Target, an allene oxide cyclase barrel-like domain-containing protein from Comamonadaceae (possibly one domain of a longer protein): MADPLNVQATMVPKEQIKLDFKDGSGHFVLMVRREGTAAGTGLLDGTQIVEFGRHDIIPGVAGDPSGYLVATKGEGNVAYIKWTVRAIFLPGKDGKPELNDNGFWEVVSGTGTFKGLKGAGTLHIKSANPTDRIFILDGQLASQ
Starting binder, a 72-residue minibinder: DENMTLEELVRETLNLAKETMRLGAKKLIFMGDAIWKVYDLADEALDKNDEEIARKALREVRKYLREVKAAQ

This is the structural model for those sequences.
């Protein structure tokens, strides 16, 4: 049976490689590994989360970040999740664009207690600070 | 929504897109392709400073939200 999932994780970068376009646009592609802990409601509550992300963004204009999340709950229990978002920049107060990162996540596979896990939902990414992100997952999970 | 500014139109559109995705997920209906088109229109509206494109985006997302609400 499907169970509601609503968790968030503050994701702290651990490794990154950044391509900055030198054409004056500010366009960058950030390949990043971030780590955090999921907290909230559902089967992923309390899991250690690793992000493997590709953030392809033209600041103030657009972007389409994507990647994977690896959720681990104790030894041998791993869920692999793919995600994609669209970065939409709203005109902000004081002239600074406001970033809205929203999209979807989907379980690819799992091991241990997550073997046969299925699920999908919405993903919202927001900034906690210049380098850290908050990943907010909302949706449904179903175990077999 | 003749009286809404460009920013108000796009913000409402994005709010309803999020709600459509959340409700769709609860019903196991993935609205990804439809919502991506709505995001494309929102981006274009902001880029061109064009309220008519923003109104189109809002109409589209309202349509998808109604469809998701009516499913089942």
């Amino acid at each position: 049976m499907a169970d509601p999932l609503n968790v968030q994780a503050t994701m702290v970068p651990k490794e990154q490689i950044k391509l900055d376009f030198k054409d004056g646009s500010g366009h960058f592609v950030l390949m990043v590994r971030r780590e955090g802990t999921a907290a909230g409601t559902g089967l992923l509550d309390g899991t250690q989360i690793v992000e493997f992300g590709r953030h392809d963004i033209i600041p103030g204009v657009a972007g389409d970040p994507s990647g994977y999340l690896v959720a681990t709950k104790g030894e041998g229990n791993v869920a692999y999740i793919k995600w994609t978002v669209r970065a939409i920049f709203l005109p902000g107060k004081d002239g600074k664009p406001e970033l809205n990162d929203n999209g979807f996540w989907e379980v690819v596979s799992g091991t241990g207690t997550f073997k046969g896990l299925k699920g999908a939902g919405t993903l919202h990414i927001k900034s906690a600070n210049p380098t850290d992100r908050i990943f907010i997952l909302d949706g449904q999970l179903a175990s077999q | 929504d003749e009286n809404m500014t460009l920013e108000e139109l796009v913000r409402e559109t994005l709010n309803l897109a999020k709600e459509t995705m959340r409700l769709g997920a609860k019903k196991l209906i993935f609205m990804g392709d439809a919502i991506w088109k709505v995001y494309d229109l929102a981006d274009e509206a902001l880029d061109k400073n064009d309220e008519e494109i923003a109104r189109k985006a809002l109409r589209e997302v309202r349509k998808y939200l109604r469809e998701v609400k009516a499913a089942q």

The site is a face of the target's β-strands plus one loop residue, D64. Its chemistry is mixed. The target's I88 and L90 form a greasy strip, with E98, N100 and N102 close by. F104, A120 and T122 make a second region, H124, D138 and Q140 lie at one edge, and R86 brings a positive charge.

The binder meets this face with helix 1, helix 2 and the loop between them. At the start, V10, R11 and L14 of helix 1 cover the strip, and R11 also forms a salt bridge with the target's E98. Further along, R22 pairs with the target's D138. F30 in the loop rests on A120, while W36, Y39 and D40 of helix 2 gather around R86.

The structures and the binding outcomes in these notes are all computed, not measured. Whether any of these designs really binds is unknown. Each mutant is compared with the working design, meaning the best one so far.

We begin in helix 1 with M21E. M21 is a flexible, greasy side chain lying against the target's F104 and T122, and the substitution gives it a negative charge. The mutant ranks level with the working design, which therefore stays unchanged. The model does not place E21 with confidence, so the contacts cannot tell us why the swap is tolerated.

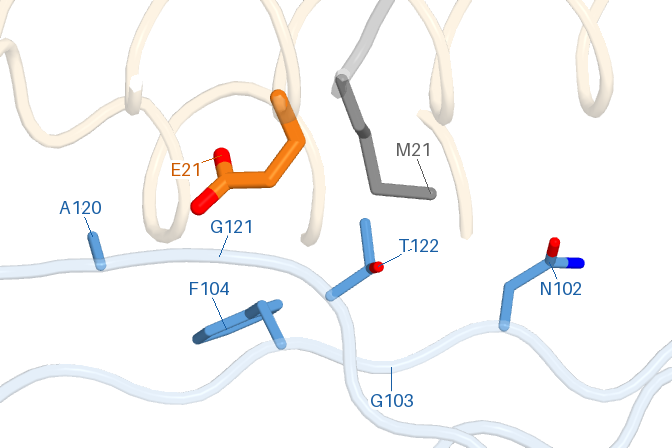
Close-up of M21E, with the old side chain in gray, the new one in orange and the target's N102, G103, F104, A120, G121 and T122 in blue. The close-ups each come from a single predicted structure, whose polar contacts are dashed; the text counts only contacts that most of the models share.

The next mutant is K18Y, three residues earlier in the same helix. K18 lies along the target's N102. The substitution trades a long charged chain for an aromatic ring with a hydroxyl. It is predicted to boost binding, and Y18 is carried forward. The tyrosine keeps N102, adds contact with the target's T122 and hydrogen-bonds to it, while L46 loses its contact with L90. A ring that can also hydrogen-bond probably suits this polar patch.

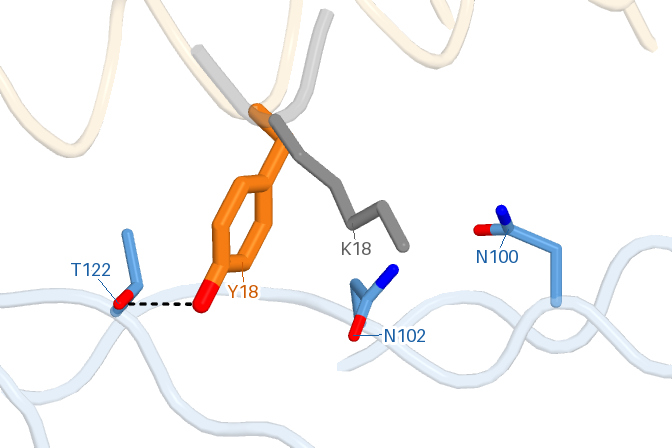
Close-up of K18Y with the target's N100, N102 and T122.

Now four substitutions arrive together: R11E + F30Y + Y39K + L46Y. R11 touches the target's L90 and pairs with E98; F30 sits on F104 and A120; Y39 covers R86 and I88; L46 only grazes the strip from I88 to L90. The mutant scores far below the working design, which stands. None of the new side chains is placed reliably. Two of them would bring like charges together, E11 near the target's E98 and K39 near its R86, which may contribute, but the four effects cannot be separated.

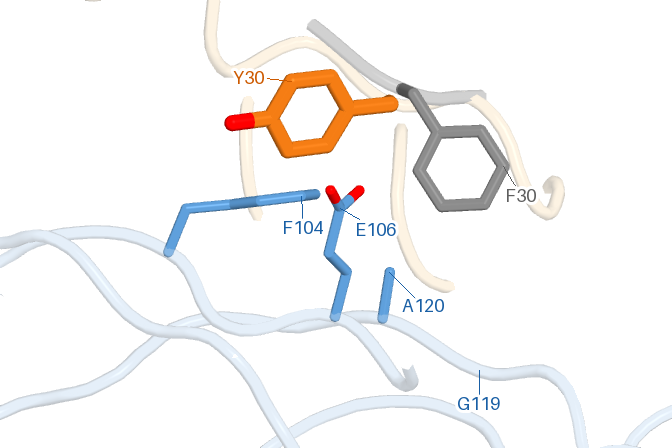
Close-up of F30Y, laid onto the earlier design's pose, with the target's F104, E106, G119 and A120.

R11Y tests position 11 alone. The arginine's greasy stem lies on the target's L90 while its charged end meets E98. Tyrosine offers bulk and a hydroxyl but no positive charge. The mutant ranks worse, and R11 stays. No trustworthy new contacts are available, but losing the charge that answers E98 is a likely reason.

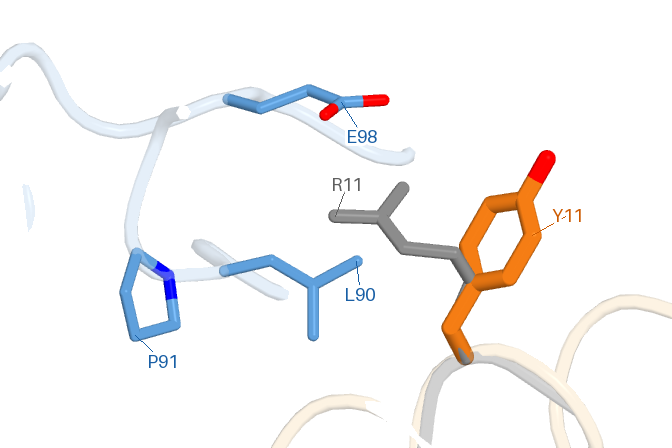
Close-up of R11Y, laid onto the earlier design's pose, with the target's L90, P91 and E98.

The next mutant pairs L14Y + M21E. L14 sits mid-helix against the target's I88, L90 and N100, and M21 lies on G103 and F104. In silico, the pair underperforms the working design by a wide margin, so both old residues remain. Neither new side chain is placed confidently. M21E alone made little difference in the starting design, which casts some suspicion on L14Y or on the combination, but the contacts do not settle it.

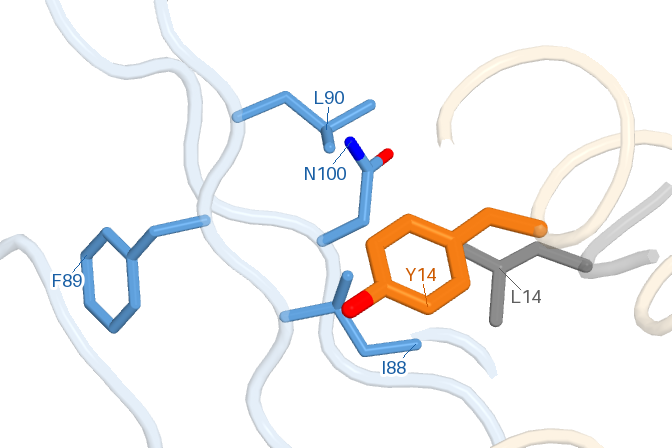
Close-up of L14Y with the target's I88, F89, L90 and N100.

R11L + F30K changes one residue in helix 1 and one in the loop. R11 still spans the target's L90 and E98, and F30 rests on F104 and A120. The outcome is a large predicted loss, and neither substitution is kept. Again the new contacts are uncertain. Leucine has no charge for E98, while lysine gives up the aromatic ring facing F104; either could matter.

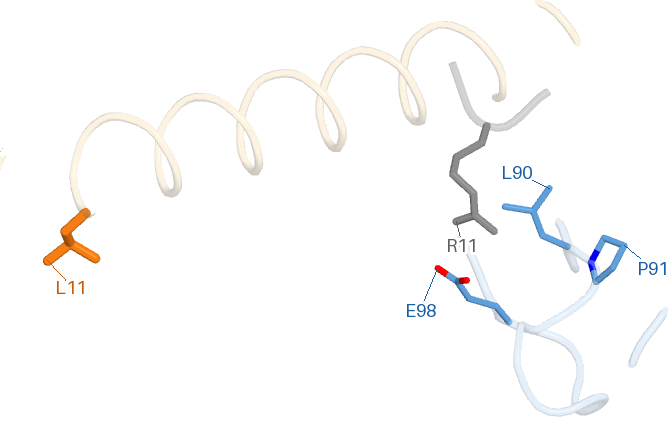
Close-up of R11L, laid onto the earlier design's pose, with the target's L90, P91 and E98.

V10Y + L14F + K26A + F30V reshapes the interface more widely. V10 touches the target's L90, L14 covers I88, L90 and N100, K26 lies against Q140, and F30 meets F104 and A120. This mutant is predicted to diminish binding severely, and the working design is unchanged. With no reliable placement, we can say only that K26A and F30V shrink side chains that reach the target, so lost contact is plausible.

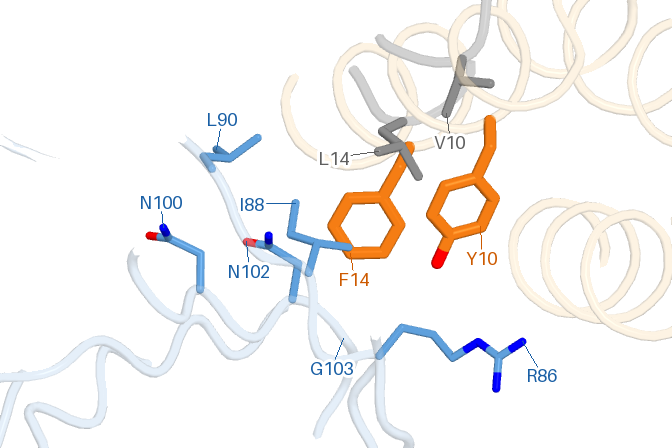
Close-up of V10Y and L14F with the target's R86, I88, L90, N100, N102 and G103.

Another set of four follows: V10I + L14F + I29V + D40E. V10 and L14 have the contacts just described, I29 in the loop grazes the target's F104, and D40 in helix 2 forms a salt bridge with R86. The mutant ranks worse and is set aside. This time the contacts are readable. I10 keeps L90; F14 lies on R86, I88 and N102, and its backbone hydrogen-bonds to N102. R11 and Y39 also gain hydrogen bonds, to N100 and N102. V29 and E40, however, have no steady contact with the target. Losing the charge pair with R86 may outweigh the gains.

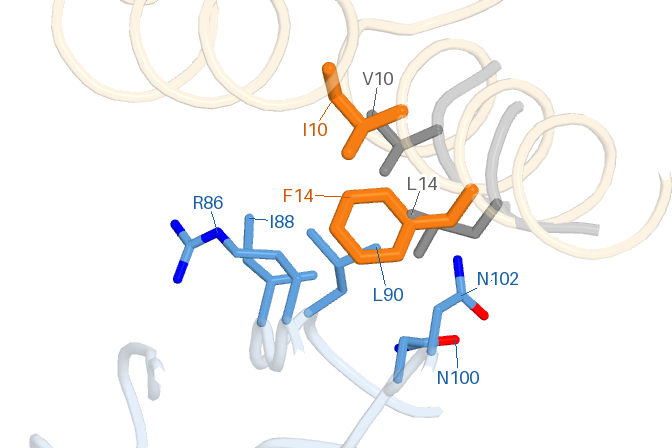
Close-up of V10I and L14F with the target's R86, I88, L90, N100 and N102.

E7A + L14Y + M21E + D43R brings back a pair we have met, in new company. E7, near the start of helix 1, grazes the target's P91. L14 and M21 are as before. D43 in helix 2 pairs with R86 and touches I88. The mutant outperforms the working design in silico, and all four substitutions are carried forward. A7 now rests on P91. Y14 lies on R86, I88 and N102, its side chain hydrogen-bonds to the backbone of R86, and its own backbone bonds to N102. E21 meets F104 and T122. R43 sits close to R86, a like charge, but forms a salt bridge with D64 and hydrogen-bonds to the backbone of G63. That new opposite-charge partner may offset the repulsion, though no single substitution can take the credit.

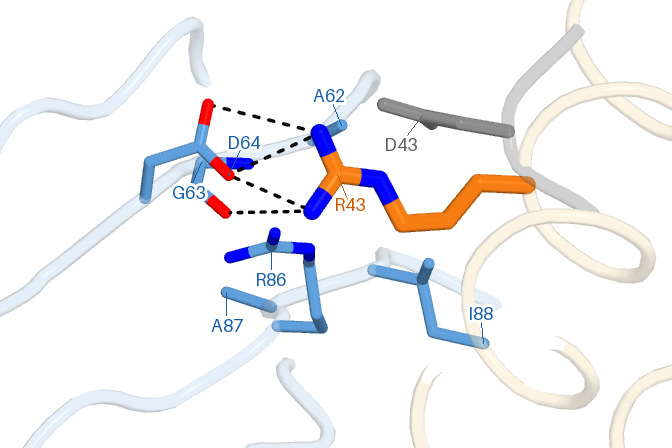
Close-up of D43R with the target's A62, G63, D64, R86, A87 and I88.

R11K + L28G comes next. R11 touches the target's L90, pairs with E98 and hydrogen-bonds to the backbone of P91. L28, in the loop, lies against Q140. The mutant scores far above the working design, and both changes stay. K11 keeps L90 and the salt bridge with E98 but gives up the bond to P91; G28 only brushes Q140. Elsewhere, Y14 adds N100, A25 adds D138, and R43 adds a bond to the backbone of A87. Lysine preserves the positive charge, but the contacts do not show which substitution drives so large a predicted gain.

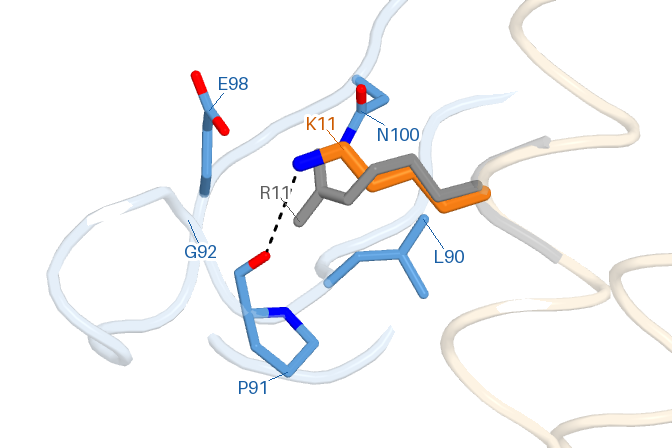
Close-up of R11K with the target's L90, P91, G92, E98 and N100.

K11R + Y18P + R43N + R55K touches all three helices. K11 holds the target's L90 and E98; Y18 lies on T122 and H124; R43 links to D64 and to the backbones of G63 and A87; R55 in helix 3 has no steady contact with the target. The predicted loss is large, and nothing is kept. The new side chains are not placed dependably. Proline is a poor fit inside a helix, so Y18P is a reasonable suspect, though not an isolated one.

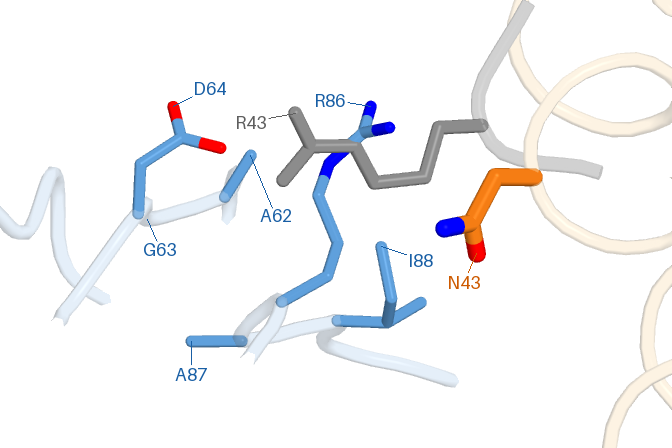
Close-up of R43N with the target's A62, G63, D64, R86, A87 and I88.

A7E + Y14L restores the starting residues at two positions. A7 sits on the target's P91. Y14 touches I88, N100 and N102, with a side-chain hydrogen bond to the backbone of R86 and a backbone bond to N102. The mutant ranks far worse, and A7 and Y14 remain. E7 still meets P91, but L14 keeps only I88. K11 also loses its salt bridge with E98, Y18 its contact with T122, and Y39 its hydrogen bond to N102. Leucine's side chain cannot hydrogen-bond, a likely part of the loss, although A7E is present too.

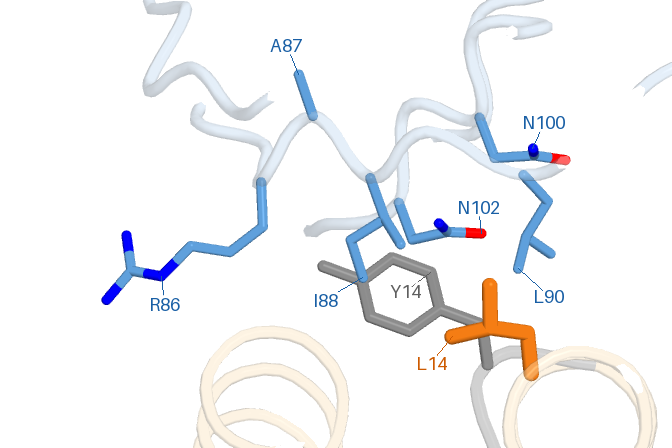
Close-up of Y14L with the target's R86, A87, I88, L90, N100 and N102.

F30Y now appears by itself. F30 lies in the loop against the target's F104, A120 and G121, and the substitution adds just one hydroxyl. In silico it underperforms the working design by a wide margin, so F30 stays. Y30 keeps A120 and G121 but loses F104. The added polar group probably sits poorly beside this greasy surface.

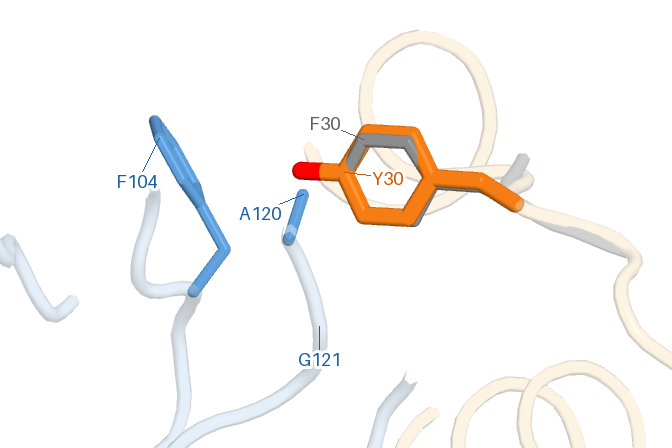
Close-up of F30Y with the target's F104, A120 and G121.

D40E + R43L works on helix 2. D40 pairs with the target's R86. R43 reaches D64 and the backbones of G63 and A87, while also lying on R86 and I88. The mutant is predicted to diminish binding greatly, and neither change is adopted. E40 keeps the salt bridge. L43 touches A62, R86 and I88 but loses every polar link, and A25 loses D138. An uncharged side chain cannot pair with D64, which fits the result without excluding a cost from D40E.

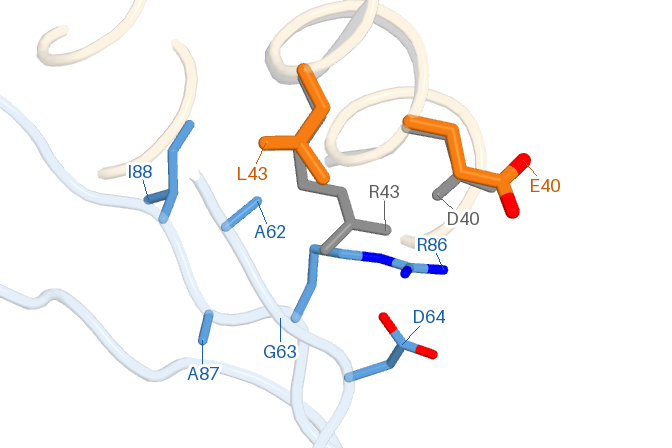
Close-up of D40E and R43L with the target's A62, G63, D64, R86, A87 and I88.

L46H is a single substitution in helix 2, where L46 rests on the target's I88 and L90. The mutant ranks better, and H46 joins the working design. Histidine touches the same two residues. The contacts therefore do not explain the predicted gain; they show only that a more polar ring can occupy this place without giving up the greasy strip.

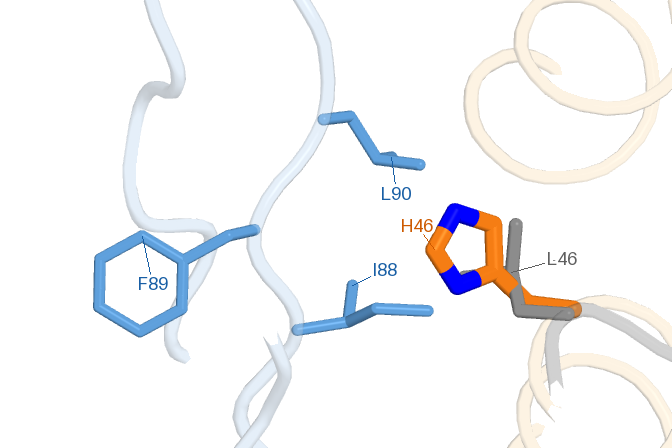
Close-up of L46H with the target's I88, F89 and L90.

Y18F removes one hydroxyl from the ring that lies on the target's T122 and H124. The mutant scores far below the working design, and Y18 is retained. F18 actually touches more of the target: N102, T122, L123 and H124. Meanwhile, A25 loses G139, and F30 loses F104 and G121. The hydroxyl seems to matter in this polar patch, but the working design shows no hydrogen bond from Y18, so the contacts leave the size of the loss unexplained.

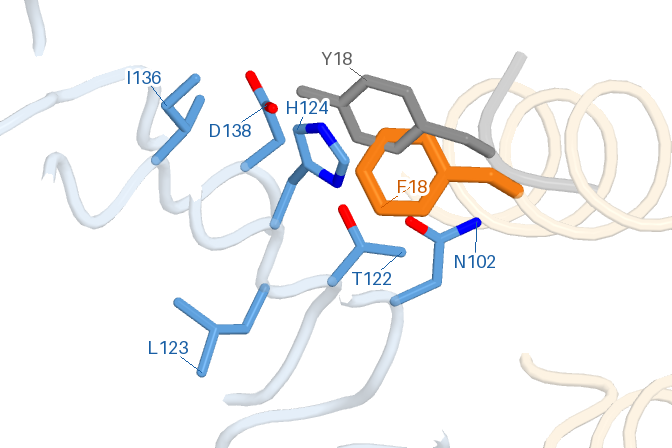
Close-up of Y18F with the target's N102, T122, L123, H124, I136 and D138.

Y18S makes the opposite cut, keeping a hydroxyl but discarding the ring over T122 and H124. This too is a large predicted loss, and Y18 stays. S18 only skims the target's N102 and H124, A25 loses G139, and F30 loses F104. Serine is probably too small to fill the space.

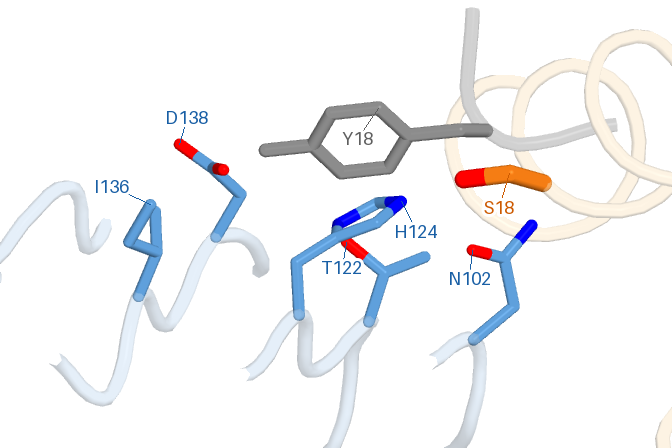
Close-up of Y18S with the target's N102, T122, H124, I136 and D138.

W36L + R43H returns to helix 2. W36 spreads over the target's T84, V85, R86 and F104, and R43 keeps its links to D64, G63 and A87. The mutant ranks far worse, and both residues are retained. L36 loses V85. H43 keeps R86, I88 and the bond to the backbone of A87, but not G63 or D64. A25 also loses D138, and F30 loses F104. Both new side chains are smaller and reach less of the target, a plausible reason that cannot be divided between them.

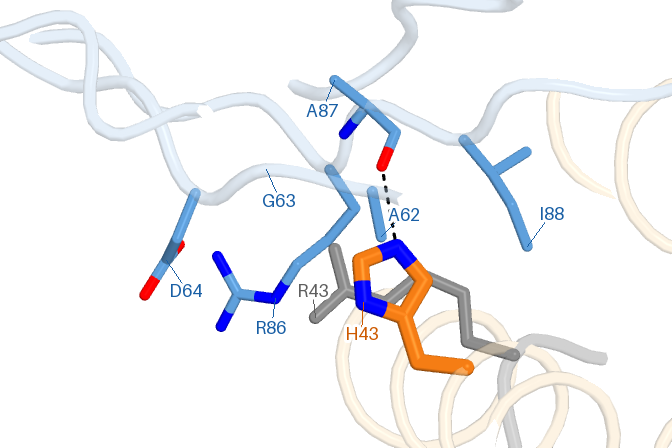
Close-up of R43H with the target's A62, G63, D64, R86, A87 and I88.

E21R + I35P joins a charge reversal in helix 1 to a proline in helix 2. E21 lies on the target's F104 and T122, and I35 also touches F104. The mutant falls far below the working design in the predicted ranking and is not adopted. R21 keeps only F104, and P35 has no steady contact. Y18 gains N102, but Y14 loses it, A25 loses D138, and F30 loses F104. Proline tends to disturb a helix, which may explain some of the spread, though E21R is not cleared.

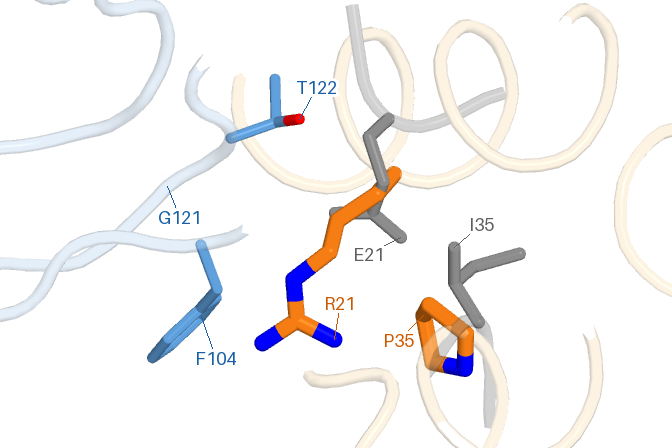
Close-up of E21R and I35P with the target's F104, G121 and T122.

The working design after L46H is thus the overall best. It carries E7A, R11K, L14Y, K18Y, M21E, L28G, D43R and L46H, and it ranks far better than the start, with a confidently predicted interface.

Final binder: DENMTLAELVKETYNLAYETERLGAKKGIFMGDAIWKVYDLAREAHDKNDEEIARKALREVRKYLREVKAAQ

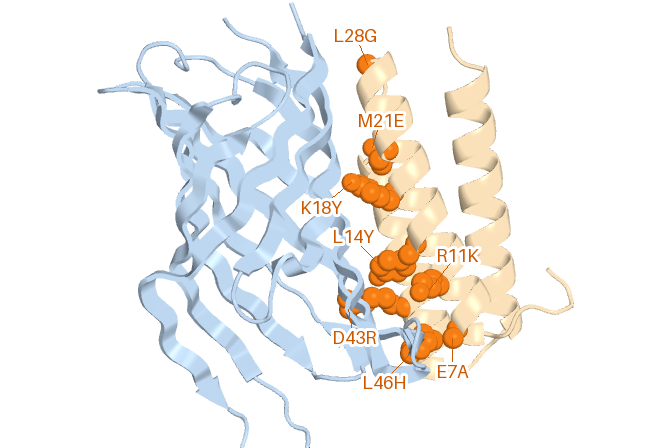
The whole final complex, with the target in pale blue, the binder in pale orange and the side chains that differ from the start as orange spheres.

What does this target want from a binder? The clearest evidence comes from positions changed alone. At 18, the predictions favor tyrosine: it ranks above lysine, and losing either its hydroxyl or its ring costs heavily. At 30 they favor phenylalanine against the target's F104 and A120; even one added hydroxyl is costly. At 46, histidine ranks above leucine over I88 and L90, for reasons the contacts do not reveal.

At 11, the predictions favor a positive charge facing the target's E98. Tyrosine alone ranks worse there, and lysine belongs to the best design, though its advantage over arginine is never isolated. At 43, arginine can reach D64 and nearby backbone; asparagine, leucine and histidine all appear in mutants that rank far worse, always with other changes. At 14, tyrosine depends on its surroundings: it appears in one poor combination and one good one, and reverting it alongside A7E is costly. Position 21 tolerates methionine or glutamate in the starting design, while arginine is tested only beside a proline.

Other parts of the interface are supported mainly by their contacts: W36 spread over R86 and F104, D40 paired with R86, and R22, never varied, paired with D138. The predictions favor keeping these, matching charge around E98, D64, R86 and D138, and placing a ring with a hydroxyl over the polar patch near T122. They advise against adding polarity at position 30 beside F104, shrinking the side chain at 18, or leaving E98 without a positive partner. Proline within the helices is also best avoided, although it was tried only in combinations.